# A nanobody against MqsR, residue by residue

The starting design is a 122-residue nanobody modelled against the bacterial mRNA interferase MqsR, where it sits across two helices and the short loop that follows the first. All structures and binding outcomes here come from computation, and none has been measured.

Target sequence: MEKNKPHCPLQRVKELISEGRFNMTKTATASAAALDFTEEAVMQELLALNRGEFYKSMTTYNNHKVWQDVYRHASAVGMLYVKLTVIEDVLLVSFKELKNDLS

Starting design: QVQLQESGGGLVQPGGSLRLSCSASGSIFSLRAMGWYRQALGKQRELVANILDNGIIYYIDSVKGRFTISRDNAKNMVYLQMNSLKPEDTAVYFCNALLRVEGGPARVNEYWGQGTQVTVSS

Residues are numbered sequentially along each chain, without an antibody numbering scheme. The binder's framework residues Y37 and L47 rest against target E19. In CDR2, N50, L52, N54, I56 and Y58 spread across target S18 to G20, E40 and M43. Binder R32 in CDR1 and R100 in CDR3 both form salt bridges with target E39. Also in CDR3, L98 lies against target G20 and R21, and E110 pairs with that arginine.

## CDR3 near target E39 and the G20 loop

The first mutant, R100E, comes out far behind the starting design in the prediction. The arginine forms a salt bridge with target E39, and with glutamate in its place the model finds no reliable binding pose. A negative charge at this position may be poorly suited to the acidic surface nearby.

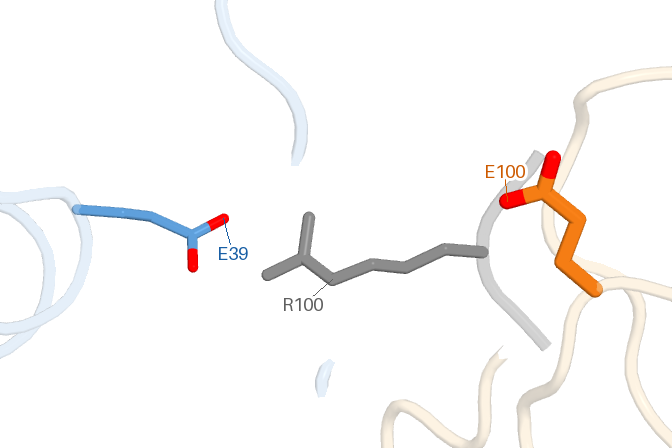
R100E is laid onto the earlier design's pose beside target E39, with the old side chain gray, the new one orange and the target's residues blue. Throughout, dashed lines are the polar contacts of just the one model drawn; a bond that most other predictions lack is treated as absent in the text.

L98N is predicted to be beneficial and becomes the working design. Leucine lies against target G20 and R21, whereas asparagine hydrogen-bonds to the backbone of target E19. The surroundings adjust too: binder A33 meets E19, Y37 gains a hydrogen bond to it, and binder L47 reaches target E15. In exchange, binder R32 loses its hydrogen bond to the G20 backbone and its contact with M43, and binder N50 loses its bond to the S18 backbone. A small amide seems to suit the exposed backbone at the end of this helix.

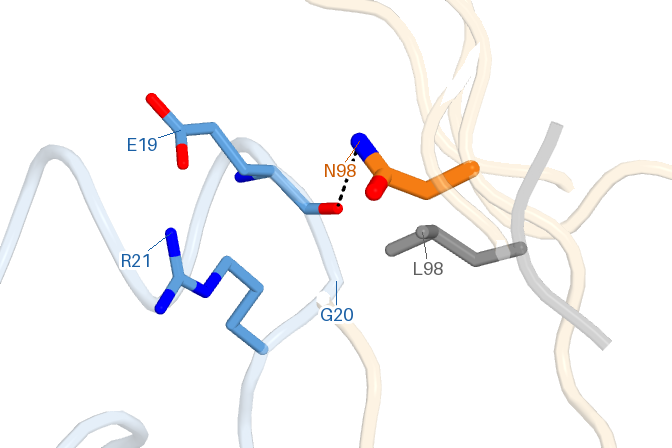
L98N is shown with target E19, G20 and R21.

With R100D, predicted affinity falls sharply. In the working design R100 no longer has a steady target contact, and aspartate makes none either, so a broken salt bridge cannot be the explanation. The visible difference is at binder N98, which still touches target E19 but loses its hydrogen bond. Both acidic replacements fare badly, perhaps through longer-range repulsion or an altered CDR3 shape.

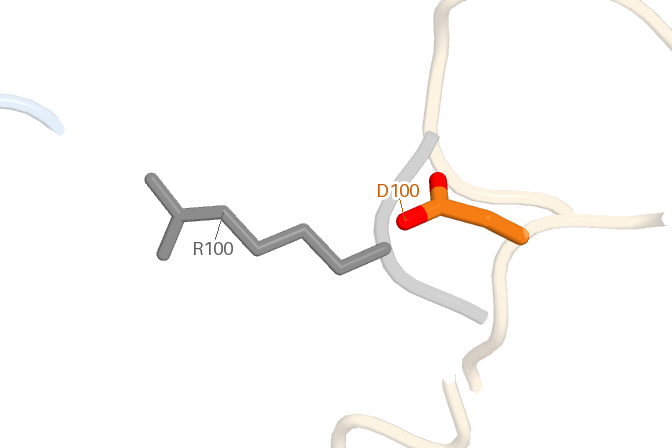
R100D is shown with the old binder laid onto the new pose and no target residue close enough to draw.

## CDR2 across the two helices

I56Q is a much poorer predicted binder. Isoleucine lies along target E40, M43 and Q44 on the second helix, while the glutamine mutant cannot be placed with confidence. The methionine and the carbon stems of its polar neighbours probably offer a greasy patch that suits a branched hydrocarbon better than an amide.

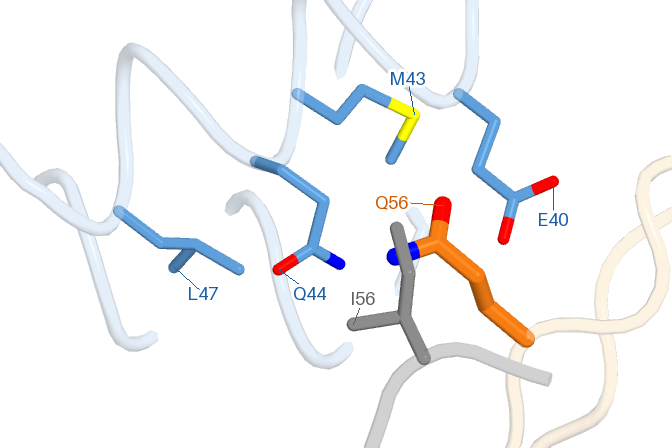
I56Q is shown among target E40, M43, Q44 and L47.

The prediction puts L52Q far behind the working design. Glutamine keeps the leucine's contact with target S18 and even adds a hydrogen bond to the backbone of target I17, so the contacts do not explain the loss. One possibility is that the new bond fails to repay the cost of taking an amide out of water.

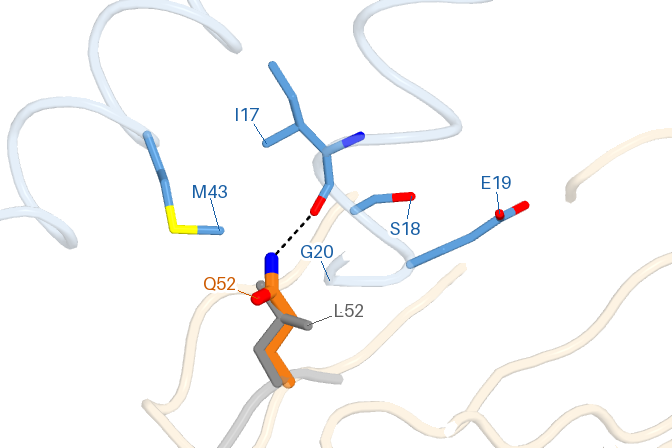
L52Q appears beside target I17 to G20 and M43.

Together, N50F and N54V are predicted to be strongly deleterious. Binder N50 sits against target S18 and hydrogen-bonds to it, while N54 only grazes target E40 and M43. The double mutant has no dependable pose. A phenyl ring cannot replace the bond to serine and may crowd the site, although neither change is tested alone.

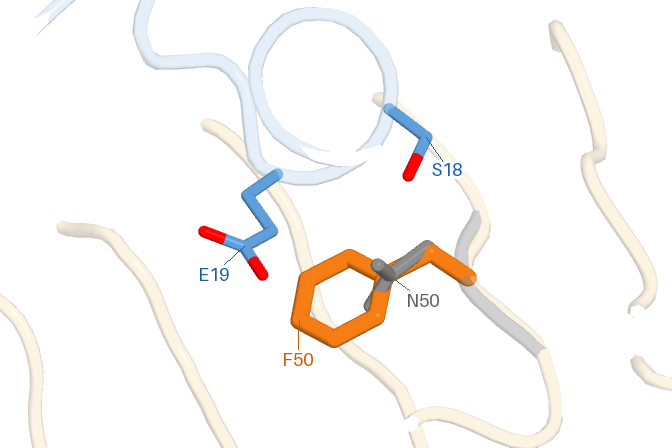
N50F is laid onto the earlier design's pose next to target S18 and E19.

Predicted affinity falls with Y58L. Tyrosine spans target K14, S18 and L47 and hydrogen-bonds to target Q11, but leucine keeps only the contact with S18. It seems to lack the reach and flat face needed to touch both helices at once.

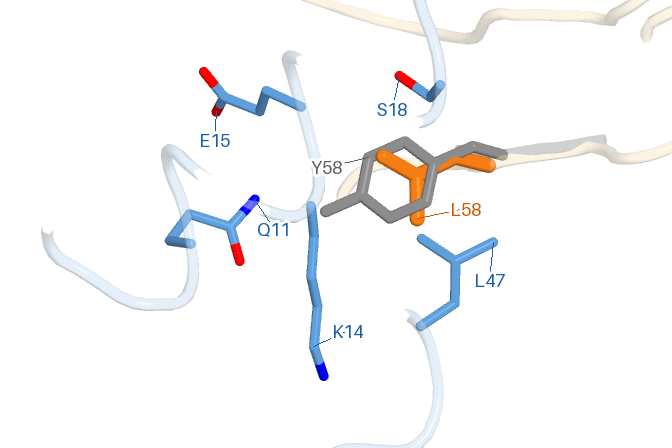
Y58L is shown with target Q11, K14, E15, S18 and L47.

The mutant carrying I28T and I56K comes out far behind in the prediction. Binder I28, in CDR1, has no steady target contact, whereas I56 covers target E40, M43 and Q44, and no convincing pose emerges once both are replaced. Lysine might look like a partner for E40, but it gives up a compact nonpolar surface. That reading agrees with I56Q, though I28T may also contribute.

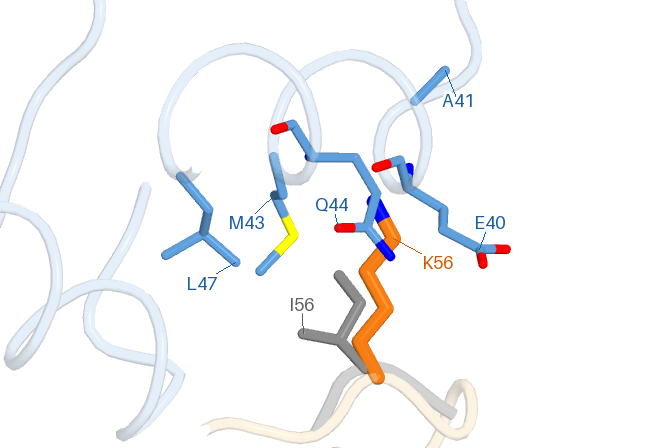
I56K is laid onto the earlier design's pose by target E40, A41, M43, Q44 and L47.

## CDR3 and CDR1 along target G20 to N23

A106G with N109D gives a better predicted binder, and both changes join L98N in the working design. Alanine 106 only brushes target D89, and glycine lightly touches G20, R21 and F22 as well. Position 109 has no steady target contact before or after. The clearer gains lie nearby: binder P105 settles against target N23 with a backbone hydrogen bond, and binder E110 regains the starting design's salt bridge to target R21. Glycine's flexibility may let the loop lie closer, but the two changes cannot be credited separately.

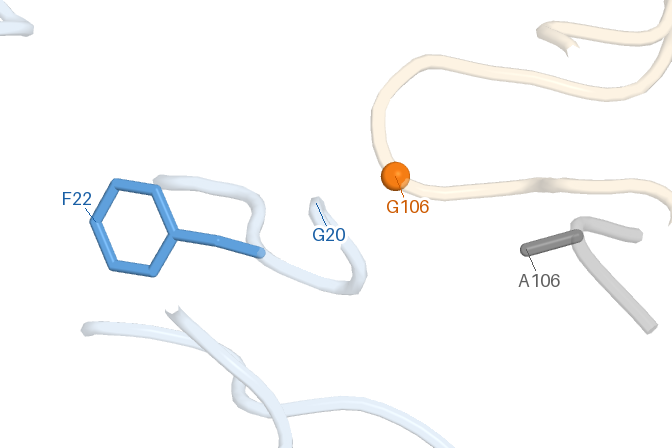
A106G is shown near target G20 and F22, with the old binder laid onto the new pose.

P105I is predicted to be deleterious. Like proline, isoleucine rests against target N23 and bonds to it through the binder's backbone, but the salt bridge from binder E110 to target R21 disappears. The branched side chain may reshape the loop enough to disturb that pair.

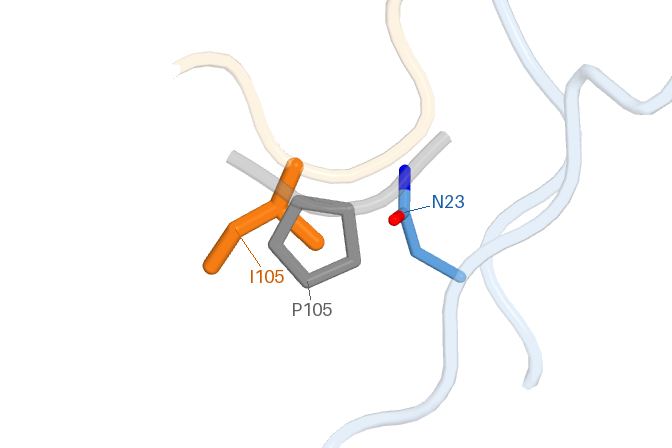
P105I is shown beside target N23.

For R32T, predicted affinity drops steeply. This CDR1 arginine now simply lies against target G20, yet the model cannot settle on a pose with threonine there. So modest a contact hardly accounts for the size of the loss. Arginine's length, or its positive charge near an acidic face, may matter.

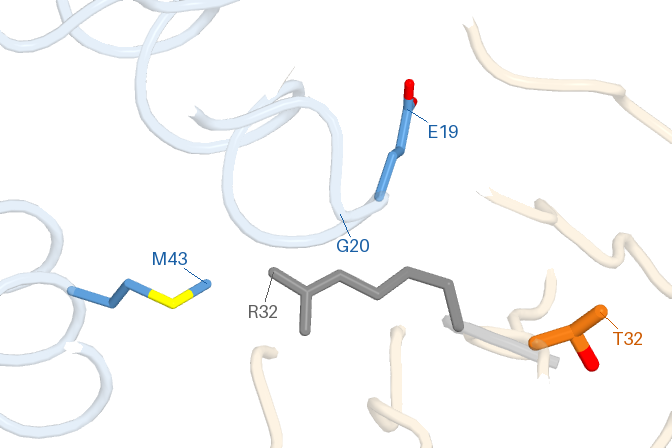
R32T is laid onto the earlier design's pose with target E19, G20 and M43.

## CDR2 around target S18 and E40

Y58W comes out well behind the working design in the prediction, a large loss. Of the tyrosine's contacts with target K14, S18 and L47, tryptophan retains only S18, and the pose shifts. Binder R32 now touches target M43, L52 touches G20, and R100 pairs with E39. Meanwhile binder A33 and L47 lose target E19 and E15, and N50 loses its hydrogen bond to S18. The larger ring apparently does not fit where tyrosine does, and restoring the R100 salt bridge does not compensate.

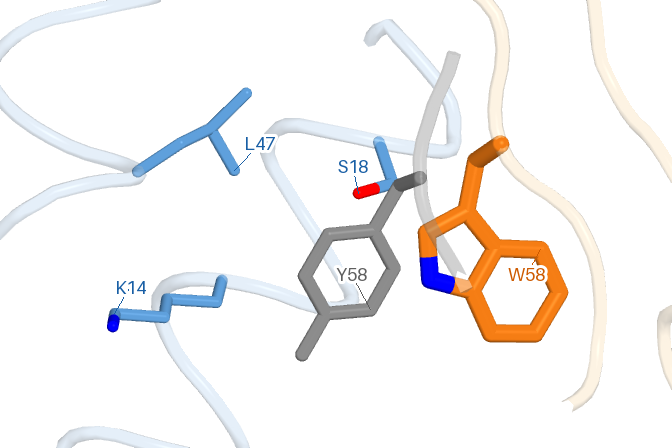
Y58W is shown with target K14, S18 and L47.

Y58V is a far poorer predicted binder. Valine also keeps only target S18, and binder A33, Y37 and L47 give up interactions with target E19 and E15. Binder R32 and L52 gain interactions with target G20, but binder D53 ends up near the like charge of target E39. With both smaller and larger side chains behind, tyrosine's particular shape seems to help position the nanobody.

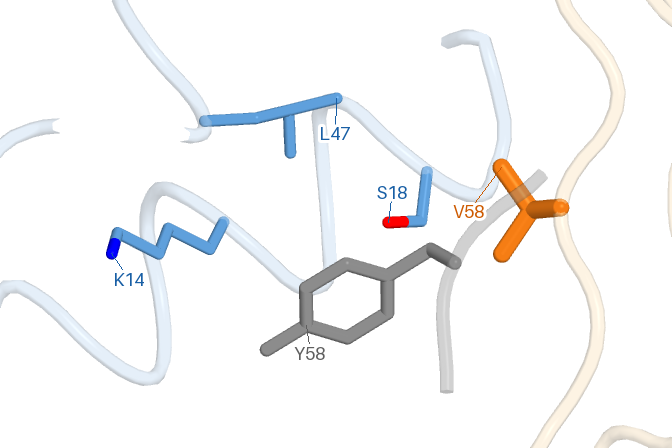
Y58V appears against target K14, S18 and L47.

Combining L52Q with the CDR3 change V108Q lowers predicted affinity. Binder Q52 stays against target S18 and hydrogen-bonds to the backbones of I17 and S18, while Q108 trades valine's contact with target R21 for a bond to the G20 backbone. Established links are lost, however: the hydrogen bonds from binder N98 to target E19 and from P105 to N23, and the salt bridge from E110 to R21. Binder E110 instead lies near acidic target E19. The new bonds appear to be worth less than those they displace.

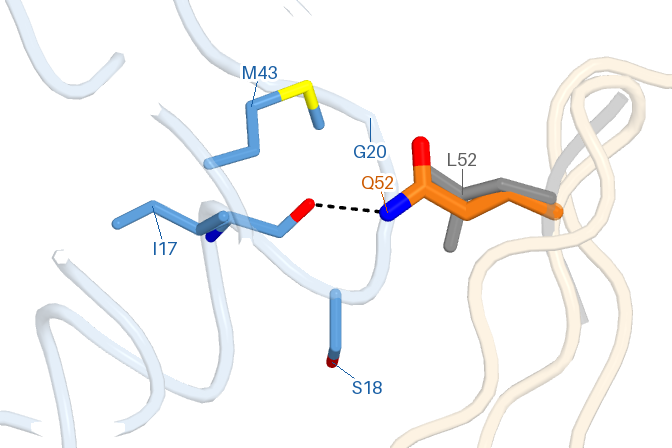
L52Q is shown with target I17, S18, G20 and M43.

The pair N50K and L52F is predicted to be highly deleterious. Both original residues touch target S18, with N50 also hydrogen-bonding to it, and the mutant yields no trustworthy pose. Two larger side chains may overfill the space around this small serine, though their separate effects are unknown.

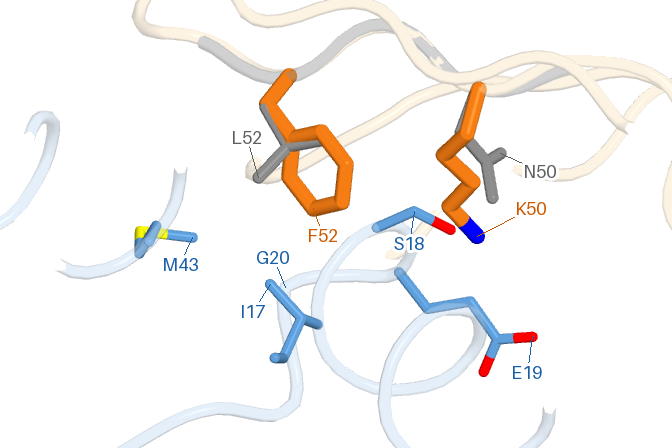
N50K and L52F are laid onto the earlier design's pose beside target I17 to G20 and M43.

Y58N with E110D falls far behind in the prediction. The nanobody adopts a different pose, in which N58 leaves the tyrosine's site for target A74, G78 and M79 and bonds to the S75 backbone. In CDR3, D110 hydrogen-bonds to residue N50 of the target instead of pairing with R21. Altering two anchors together may leave too little to hold the original arrangement.

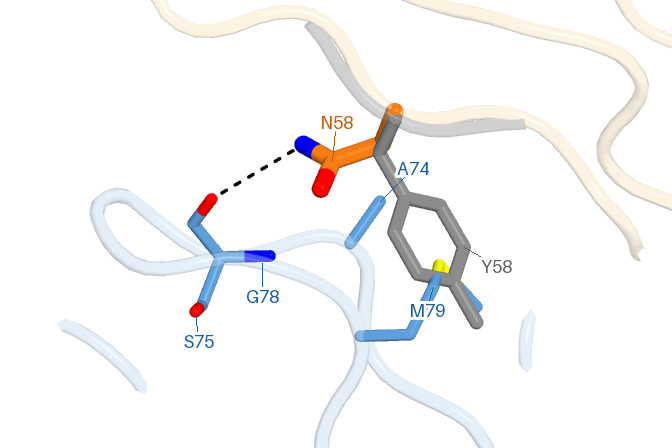
Y58N is shown by target A74, S75, G78 and M79, with the old binder laid onto the new pose.

N54I makes a poorer predicted binder. Asparagine and isoleucine both lie against target E40, so the contacts offer no clear cause. A polar side chain may simply be more comfortable beside this glutamate.

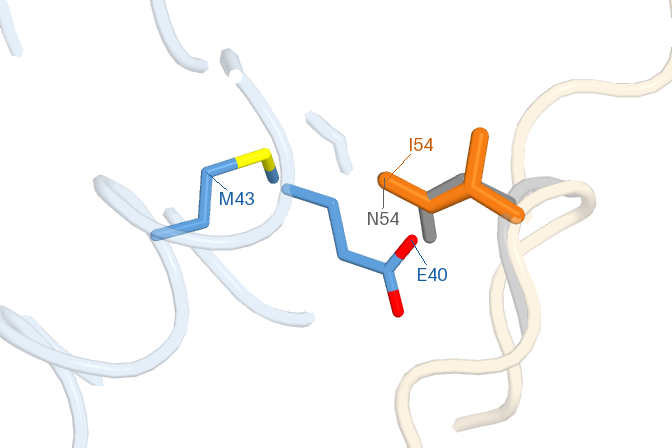
N54I is shown next to target E40 and M43.

## The edges of the interface in CDR3 and CDR1

With P105E, predicted affinity rises, and the change enters the working design. Glutamate preserves the backbone hydrogen bond to target N23, although it loses proline's snug contact there, and the salt bridge from binder E110 to target R21 survives. No new contact explains the gain. Given the result with isoleucine, this position may prefer a flexible, water-friendly side chain while the backbone does the binding.

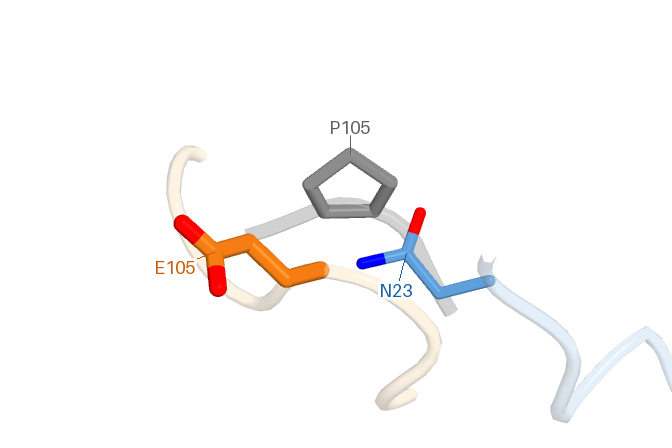
P105E is shown beside target N23.

S30N is predicted to be about neutral, and the working design keeps its serine. Neither side chain has a lasting contact with the target, which fits a CDR1 position outside the binding surface.

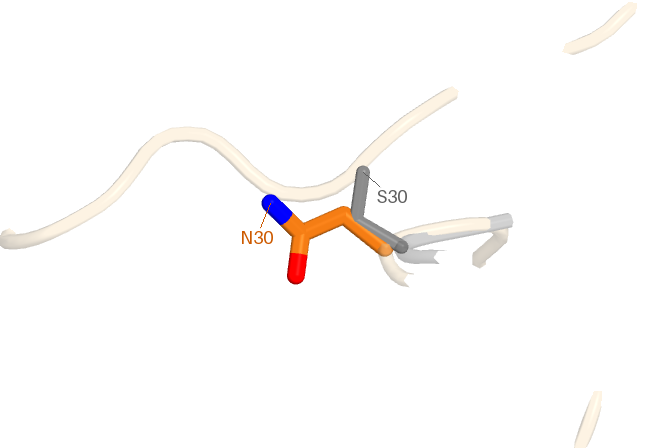
S30N is shown with no target residue near enough to draw.

## The whole interface

The best design overall carries L98N, P105E, A106G and N109D. It is a far better predicted binder than the starting design, and its interface is modelled with confidence.

Final design: QVQLQESGGGLVQPGGSLRLSCSASGSIFSLRAMGWYRQALGKQRELVANILDNGIIYYIDSVKGRFTISRDNAKNMVYLQMNSLKPEDTAVYFCNANLRVEGGEGRVDEYWGQGTQVTVSS

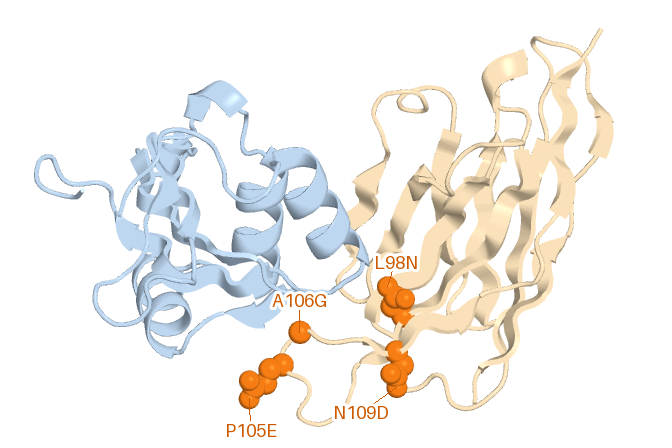
The final complex is shown with the target pale blue, the binder pale orange and the side chains that differ from the start as orange spheres.

The predictions favor a binder that wraps the end of MqsR's first helix with small polar groups: N50 hydrogen-bonding to target S18 and N98 to the backbone of target E19. Binder A33, Y37 and L47 support them at target E19 and E15. Across the two helices, the preference is for closely fitted side chains, with tyrosine at 58 bridging target K14, S18 and L47, nonpolar isoleucine at 56 over target M43, and leucine at 52 beside S18. Arginine is favored at binder position 32, next to target G20, and polar asparagine at 54, next to target E40.

In CDR3, the favored loop holds V108 and E110 against target R21 and offers the backbone of residue 105 to target N23. It does best with glutamate at 105 alongside the G106 and D109 pair. The predictions argue against acidic residues at 100, polar replacements at 52 or 56, resizing the tyrosine at 58, isoleucine at 54 or 105, and probably added bulk at 50. They also suggest that an extra hydrogen bond is of little use when it costs a well-fitted nonpolar side chain or disturbs the contacts already in place.